Designing a nanobody against a DUF1841 family protein

Target sequence: MQRYDPLEAPDPQEWLALEEQERIAVTKDYHQRARIRLPNATAHAIGHVIVENQIALGDKMPARRTAQRLMEEGLDRHEAIHAIGVVLMGHLHELMKAAKSDGDPNARYFAELERLTAKDWRNLE

Starting nanobody sequence: DVQLQESGGGLVQAGGSLRLSCAASGSNYLIIVMGWWRQAPGKEREFVARIDYQGNTLLADSVKGRFTISIDSAENTLALQMNRLKPEDTAVYYCFAYMVPLYWGQGTQVTVSS

This is the structural model for those sequences.
Amino acid sequence: MQRYDPLEAPDPQEWLALEEQERIAVTKDYHQRARIRLPNATAHAIGHVIVENQIALGDKMPARRTAQRLMEEGLDRHEAIHAIGVVLMGHLHELMKAAKSDGDPNARYFAELERLTAKDWRNLE
Amino acid sequence: DVQLQESGGGLVQAGGSLRLSCAASGSNYLIIVMGWWRQAPGKEREFVARIDYQGNTLLADSVKGRFTISIDSAENTLALQMNRLKPEDTAVYYCFAYMVPLYWGQGTQVTVSS
Repeated sequence: MQRYDPLEAPDPQEWLALEEQERIAVTKDYHQRARIRLPNATAHAIGHVIVENQIALGDKMPARRTAQRLMEEGLDRHEAIHAIGVVLMGHLHELMKAAKSDGDPNARYFAELERLTAKDWRNLE
Repeated sequence: DVQLQESGGGLVQAGGSLRLSCAASGSNYLIIVMGWWRQAPGKEREFVARIDYQGNTLLADSVKGRFTISIDSAENTLALQMNRLKPEDTAVYYCFAYMVPLYWGQGTQVTVSS
């Protein structure tokens, strides 16, 4: 794979053909090259990769259409990935904290993505 | 593209122990969380335990102090050590792995007789 740039969607087949460690490595390399300082660079990169994996899966996941909609609402692609990533991280946090069986956890996550807006992202503190 | 295989279930007397195992294969995605749910006849599925890729664990209050979840790095398997088993622990135990989407195993029966 050539260098990863979140502003340009990678080819889905090429992206999904990578090993997960390779996806994490190219994503970390981008953030280093862009001089983006993060409290936990590996955790940030993993979240980024999970969102990119979901986008690459296309219509099987709502992430691709959510990213497209967020960009139509005024975000660039990197911002759209981060907005979805915040929803994803919240979902994973709840999965790790709550010992409850309140239905299909994927259904809740998918519903949150369908409701996510660029305004919501801009209003996050 | 992920297969989860449970083993180690069976019949045991109250106060006894069992060790369940779950092997994950067939994926080139990071497994973010692995764990166990159980379902007794006529009841909804209930969370038992989970462990994340960093080693942080969570156990349900009903099994805390009796069950331990771990990853066996030599065998690359998830394990659930179940001690001081009670009849109310009788259920089908399902392994799960979360890497979006969520994957489940076929389940393994645990029966605890009084």

The target is a DUF1841 family protein from Alphaproteobacteria, possibly just one domain of it. The site considered here is mostly helical, with adjoining loops. It mixes hydrophobic residues such as Leu16, Ile46, Leu57, Leu92 and Met96 with polar ones such as Glu20, Arg23 and Asn106. Both chains are numbered sequentially, without an antibody numbering scheme.

Every structure and binding outcome here comes from computation rather than experiment. Mutations are always in the nanobody, and each design is compared with the parent sequence, the best so far. The first parent is the starting nanobody, which has no reliably predicted placement on the target.

1. Is predicted binding stronger or weaker with Y29F and L30K in CDR1? Result: Weaker. One mutation removes a hydroxyl, and the other puts a positive charge in place of a hydrophobic side chain. Neither design nor parent docks convincingly, so contacts cannot explain the difference.

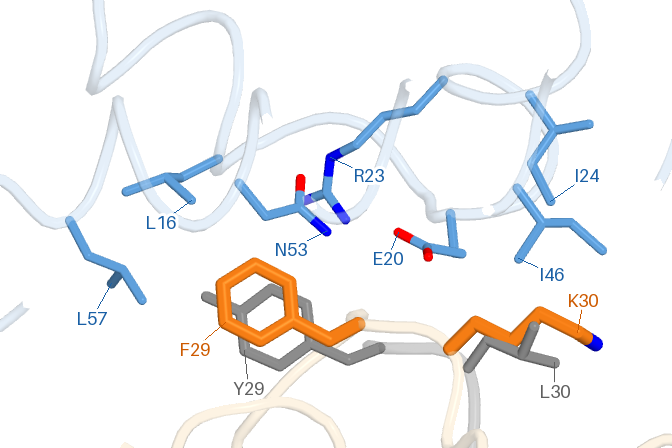
Y29F and L30K with target Leu16, Glu20, Arg23 and Ile46, showing old side chains in gray, new ones in orange and target residues in blue. Dashes in these pictures mark polar contacts in a single prediction; only those that persist from model to model count as bonds in the text.

2. With I32S in CDR1, D52N in CDR2 and L102V in CDR3, would you expect a stronger or weaker binder? Result: Weaker, by prediction. Two hydrophobic side chains shrink and a negative charge disappears, but the placement is too uncertain to say which matters.

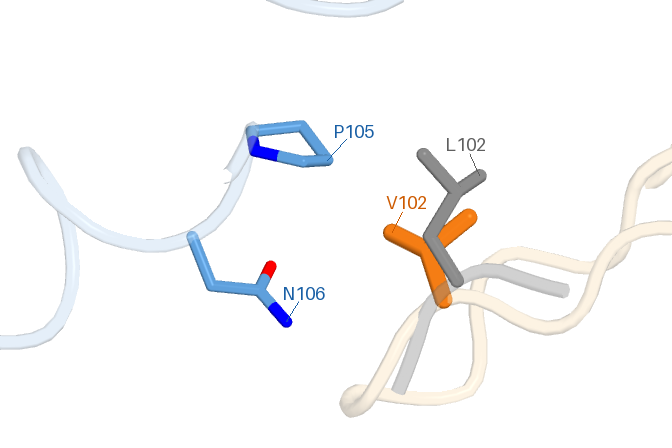
L102V with target Pro105 and Asn106.

3. What's the verdict on R50Y and L58Y in CDR2, with Y98S in CDR3? Result: Unfavourable, with weaker predicted binding. CDR2 gains aromatic rings while CDR3 loses one, and there is still no dependable interface to interpret.

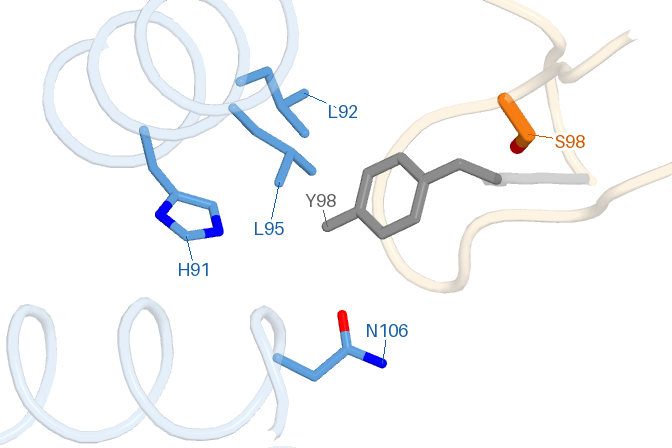
Y98S with target His91, Leu92, Leu95 and Asn106.

4. Do Y29D and L30E in CDR1, with L58F in CDR2, reduce predicted affinity? Result: Yes, they reduce it. Neighbouring acids are costly to bury without partners, although the unsettled binding position leaves that explanation a guess.

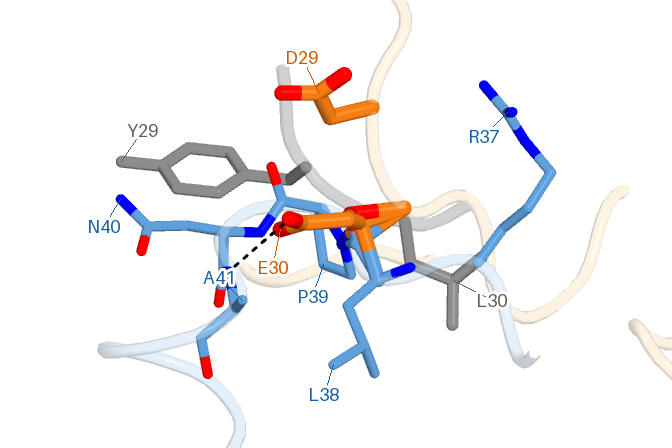
Y29D and L30E with target Arg37, Leu38, Pro39 and Asn40, the old binder laid onto the new pose.

5. Would the nanobody lose grip with L58K in CDR2 and Y98F and L102P in CDR3? Result: Yes, its modelled grip loosens. Lysine adds charge, phenylalanine lacks the hydroxyl and proline constrains the backbone. No trustworthy contacts distinguish their effects.

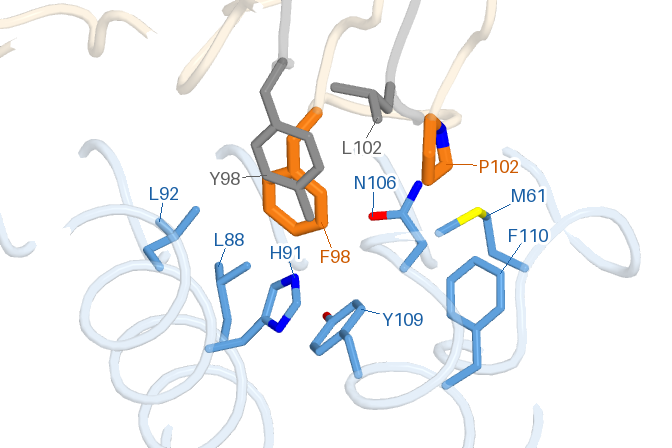
Y98F and L102P with target Leu88, His91, Leu92 and Asn106.

6. Which word fits predicted binding after R50T, D52L and L58I, all in CDR2: stronger or weaker? Result: Weaker. The loop gives up a positive and a negative side chain, and the nanobody's position remains unresolved.

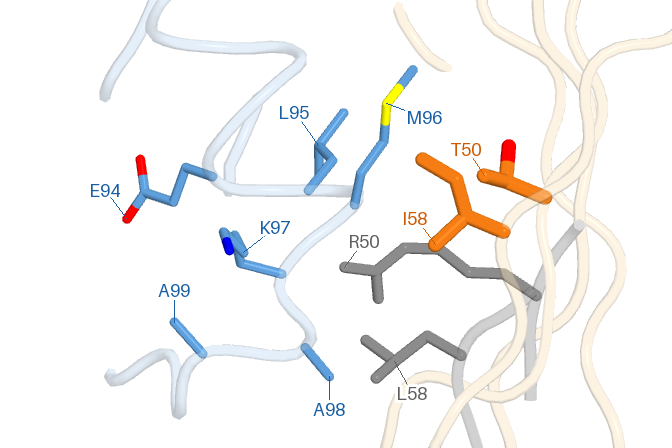
R50T and L58I with target Leu95, Met96, Lys97 and Ala98.

7. Would you call the design with Y29R in CDR1 and Y98F in CDR3 a stronger or weaker binder? Result: Weaker, as computed. One tyrosine becomes a flexible, charged residue and the other loses its hydroxyl. Again, the docking is too doubtful to supply a reason.

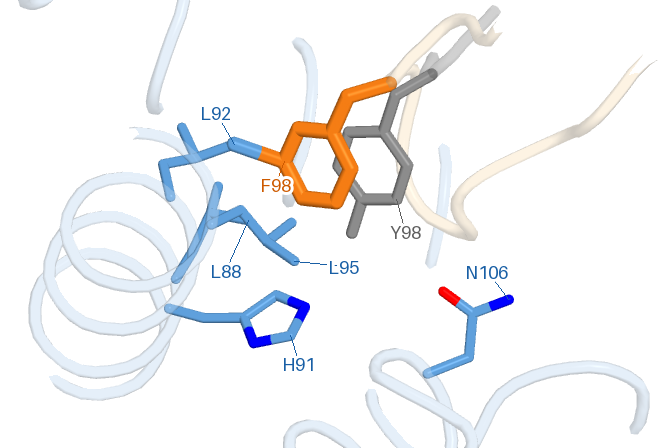
Y98F with target Leu88, His91, Leu92 and Leu95.

8. What's the verdict on Y29F in CDR1 with L102Y in CDR3? Result: Neutral; predicted binding is about the same. The placement stays uncertain, and the mutations could be either unimportant or offsetting. The starting sequence remains the parent.

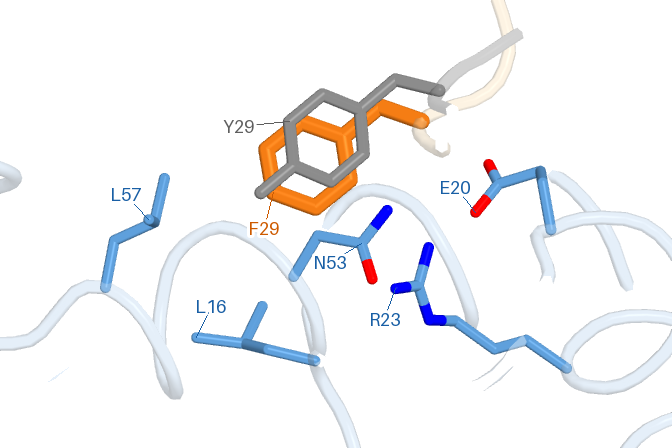
Y29F with target Leu16, Arg23, Asn53 and Leu57.

9. Does Y29F in CDR1, with R50K in CDR2, reduce predicted affinity? Result: No, it raises it greatly. A defined interface appears. Nanobody Phe29 nestles among target Leu16, Arg23, Asn53 and Leu57, where the leucines and the arginine's carbon stem plausibly suit a nonpolar ring. Nanobody Lys50 rests against target Met96 and hydrogen bonds to the backbone of Leu95 and Ala98. Y29F brought no gain with other partners in designs 1 and 8, so the credit belongs to this pair. Both mutations enter the parent sequence.

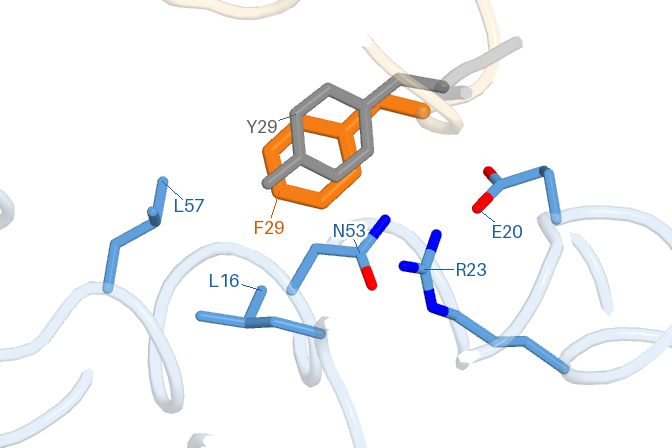
Y29F with target Leu16, Glu20, Arg23, Asn53 and Leu57.

10. Would L58E in CDR2 and L102Y in CDR3 cost the nanobody grip? Result: Yes, its predicted grip loosens. Nanobody Leu58 lay against target Ala98 and Ala99, whereas the glutamate meets Met96, a nonpolar neighbour that offers nothing to its charge. Tyr102 reaches target Pro105 where the leucine had no consistent contact, but nanobody Val100 loses its backbone hydrogen bond to target Asn106. The new contact apparently fails to make up for these changes.

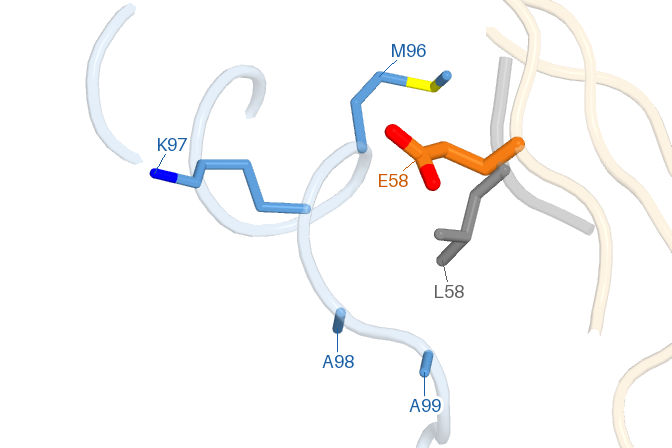
L58E with target Met96, Lys97, Ala98 and Ala99.

11. Is predicted binding stronger or weaker with D52G and Y53F in CDR2 and F96Y in CDR3? Result: Weaker. Nanobody Asp52 sat against target Met96, which glycine only grazes. Either ring at position 53 meets target Ile46, and neither ring at 96 engages the target consistently. Nanobody Trp37 gains contact with target Lys100, but lost packing and a more flexible CDR2 may outweigh it.

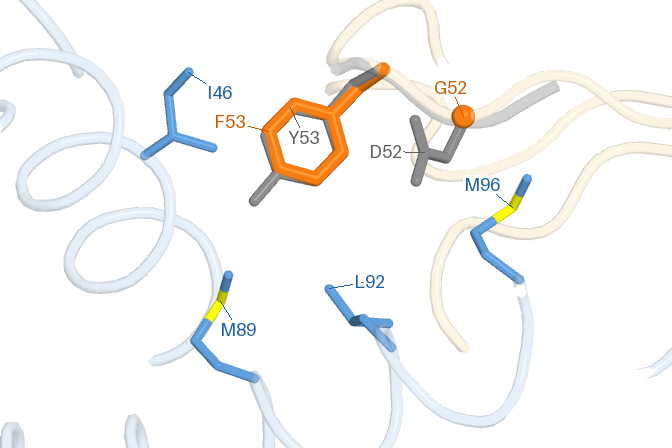
Y53F and D52G with target Ile46, Met89, Leu92 and Met96.

12. With L58R in CDR2 and Y98W in CDR3, would you expect a stronger or weaker binder? Result: Much weaker, by prediction. Nanobody Arg58 hydrogen bonds to the backbone of target Lys97 and still touches Ala99, but loses the leucine's contact with Ala98. Tyr98 hydrogen bonded to target His91 and Asn106; tryptophan keeps only the Asn106 bond while lying against His91, Leu95 and Pro105. Nanobody Tyr53 gains target Leu92, but Val100 loses its backbone bond to target Asn106. The larger ring may displace CDR3, though the arginine could also be responsible.

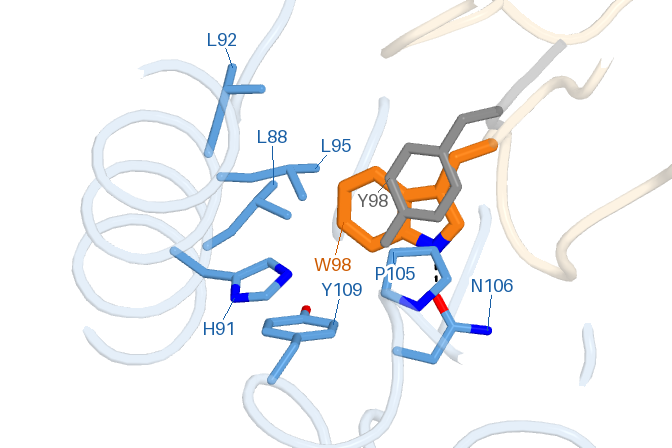
Y98W with target His91, Leu95, Pro105 and Asn106.

13. What's the verdict on K50R in CDR2, with M99L and P101M in CDR3? Result: Favourable; predicted binding improves. Nanobody Pro101 only brushed target Met61 and Asn106, while the longer methionine settles against both and Phe110, plausibly filling a largely hydrophobic space. Leu99 just reaches target Ile50, where Met99 had no stable contact. The restored Arg50 still leans on target Met96 and hydrogen bonds to its backbone instead of to Leu95 and Ala98.

The whole nanobody also shifts. Its Leu30, Phe47 and Tyr98 gain target Ile46, Ala98 and Leu88, respectively, while its Asn28 loses contacts with target Glu19, Glu20 and Arg23. No single mutation can be credited, and all three are carried forward.

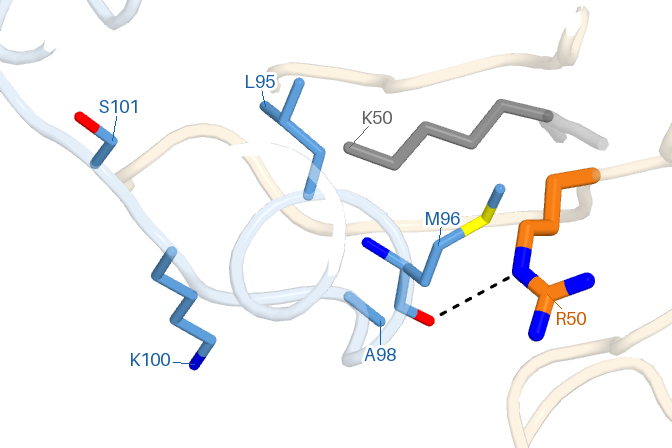
K50R with target Leu95, Met96 and Ala98.

14. Do V33L in CDR1 and Y98F in CDR3 reduce predicted affinity? Result: No, they raise it. Nanobody Leu33 touches target Met96, as valine did, and Phe98 keeps tyrosine's neighbours, target Leu88, His91, Leu92 and Leu95. Since the shift, Tyr98 has had no hydrogen bond to the target, so dropping its hydroxyl may suit this leucine-rich patch. Nanobody Ile32 gains target Leu92 and Leu58 gains Lys97, while Val100 loses Asn53. Y98F appeared in the weaker designs 5 and 7, so any benefit may depend on context. Both mutations join the parent sequence.

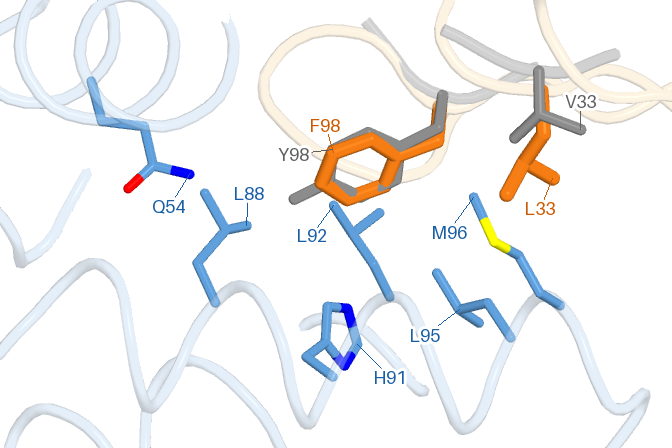
Y98F and V33L with target Leu88, His91, Leu92, Leu95 and Met96.

15. Would the nanobody lose grip with F29V and L33I in CDR1? Result: Yes, its predicted grip loosens sharply. Valine seems too small to replace nanobody Phe29: it loses target Leu16 and Leu57 and only skims Glu20, Arg23 and Asn53. Ile33 still meets target Met96. Nanobody Val100 regains target Asn53, but Ile32 leaves target Leu92, and the hydrogen bonds from Leu30 to target Glu20 and from Arg50 to target Met96 disappear.

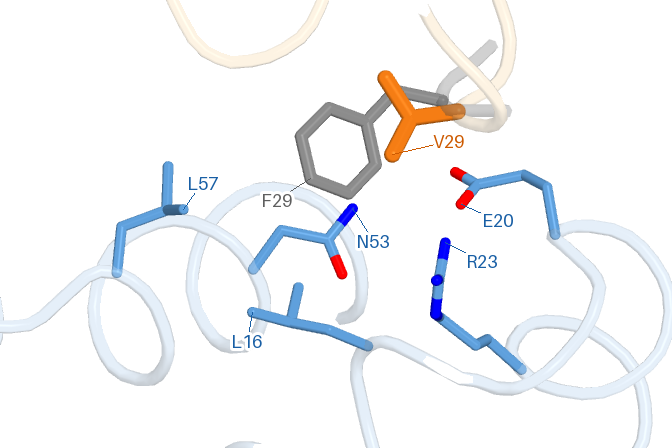
F29V with target Leu16, Arg23, Asn53 and Leu57.

16. Which word fits predicted binding after L33I in CDR1 and L99A in CDR3: stronger or weaker? Result: Weaker. The direct contacts explain little, since position 33 still meets target Met96 and position 99 still grazes Ile50. Nanobody Val100 gains target Asn53 and Gln54, but Asn28 loses its hydrogen bond to target Arg23 and Ile32 again leaves target Leu92. This milder decline, also with L33I, suggests that F29V added to the damage in design 15.

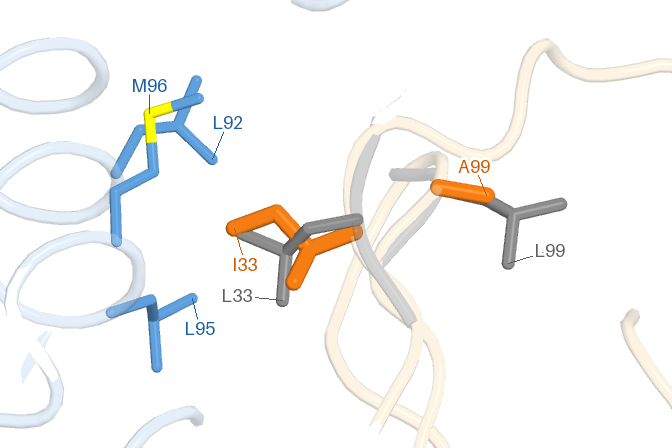
L33I and L99A with target Leu92, Leu95 and Met96.

17. Would you call the design with F29K and L33I in CDR1 and Y53N in CDR2 a stronger or weaker binder? Result: Much weaker, as modelled. Nanobody Lys29 gives up the ring's packing and brings a positive charge close to target Arg23, which probably repels it. Ile33 and Asn53 keep only glancing contact with target Met96 and Ile46, respectively. Nanobody Asn28 also loses its bond to target Arg23, though Val100 regains target Asn53. Both designs that remove Phe29 fall steeply, which points to the ring's importance without isolating it.

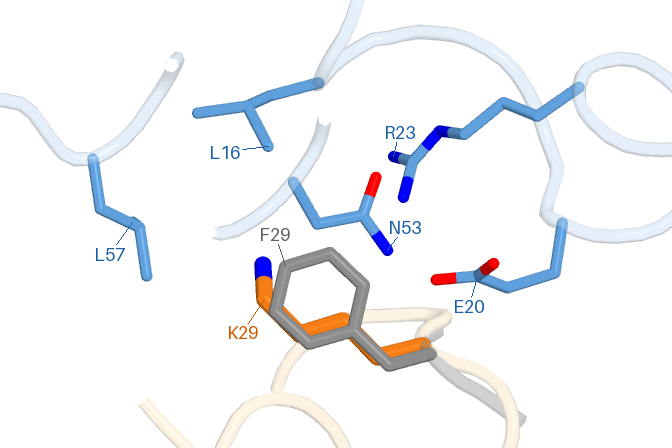
F29K with target Leu16, Arg23, Asn53 and Leu57.

18. What's the verdict on N28T in CDR1 with R50I in CDR2? Result: Unfavourable, with weaker predicted binding. In the parent, nanobody Asn28 hydrogen bonds to target Arg23 and the Leu18 backbone, whereas threonine merely brushes Glu20 and Arg23. Ile50 still touches target Met96 but cannot donate arginine's hydrogen bond to its backbone. The loss of polar anchors in both loops is a likely cause.

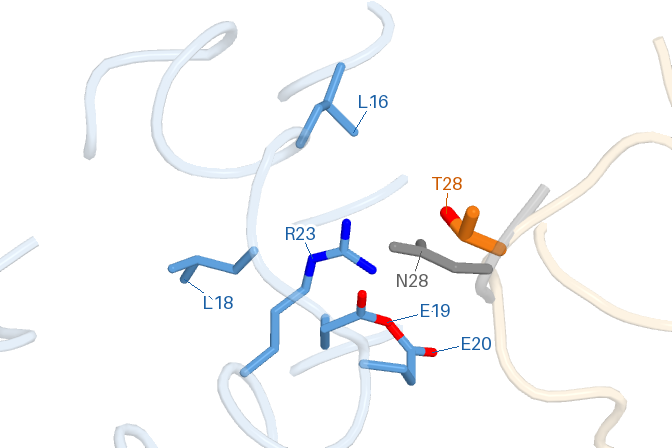
N28T with target Leu18, Glu20 and Arg23.

19. Do L30K and I32V in CDR1, with L99A in CDR3, reduce predicted affinity? Result: Yes, they reduce it. Nanobody Lys30 stays against target Glu20 without forming a salt bridge, and loses both the leucine's backbone hydrogen bond to Glu20 and its contact with Ile46. The shorter Val32 keeps target Ile50 but loses Leu92, and Ala99 still skims Ile50. Nanobody Asn28 loses its hydrogen bonds and Phe47 leaves target Ala98. New contacts, from nanobody Trp37 to target Leu95 and from Val100 to target Asn53 and Gln54, apparently do not compensate.

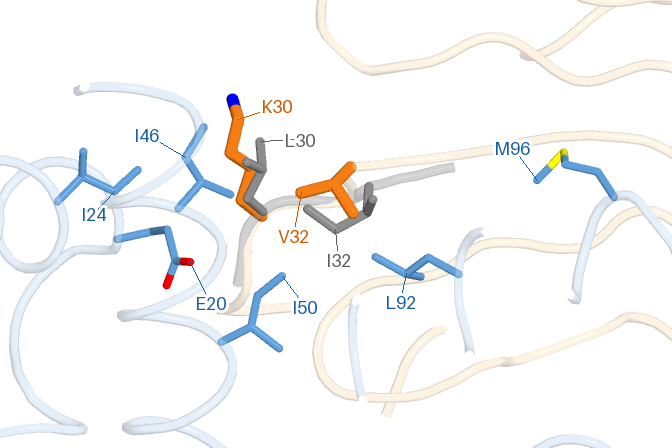
L30K and I32V with target Glu20, Ile46, Ile50 and Leu92.

The best overall is design 14, which differs from the start by Y29F, V33L, Y98F, M99L and P101M. Its predicted binding is far stronger than the starting nanobody's, and its interface is modelled with confidence.

Final nanobody sequence: DVQLQESGGGLVQAGGSLRLSCAASGSNFLIILMGWWRQAPGKEREFVARIDYQGNTLLADSVKGRFTISIDSAENTLALQMNRLKPEDTAVYYCFAFLVMLYWGQGTQVTVSS

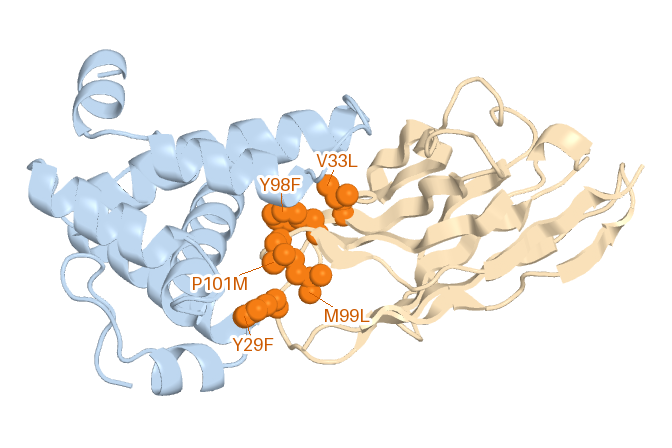
The whole final complex, with the target in pale blue, the nanobody in pale orange and side chains that differ from the start as orange spheres.

What does this target want from a binder? The predictions favour hydrophobic side chains that fill its helical patches, although every design combined mutations and individual preferences remain inferences. Phenylalanine at nanobody position 29 fits among target Leu16, Arg23, Asn53 and Leu57, and another at 98 fits among Leu88, His91, Leu92 and Leu95. A long nonpolar residue such as methionine at 101 reaches target Met61 and Phe110. Nanobody Leu30 and Tyr53 cover target Ile46, Ile32 spans target Ile50 and Leu92, and Leu33 meets target Met96.

The predictions also favour keeping the surrounding hydrogen bonds. Asparagine at nanobody position 28 pairs with target Leu18 and Arg23, and a long donor at 50, arginine or lysine, reaches the target backbone around Met96. Framework Arg45 bonds to the backbone of target Ser101 and Gly103, while the nanobody backbone at 30, 100 and 102 bonds to target Glu20, Gln54 and Asn106.

They weigh against a small or charged residue at nanobody position 29, especially a positive one beside target Arg23. Charges at 30 or 58, smaller side chains at 32, isoleucine at 33, tryptophan at 98 and alanine at 99 all appear only in designs predicted to bind more weakly.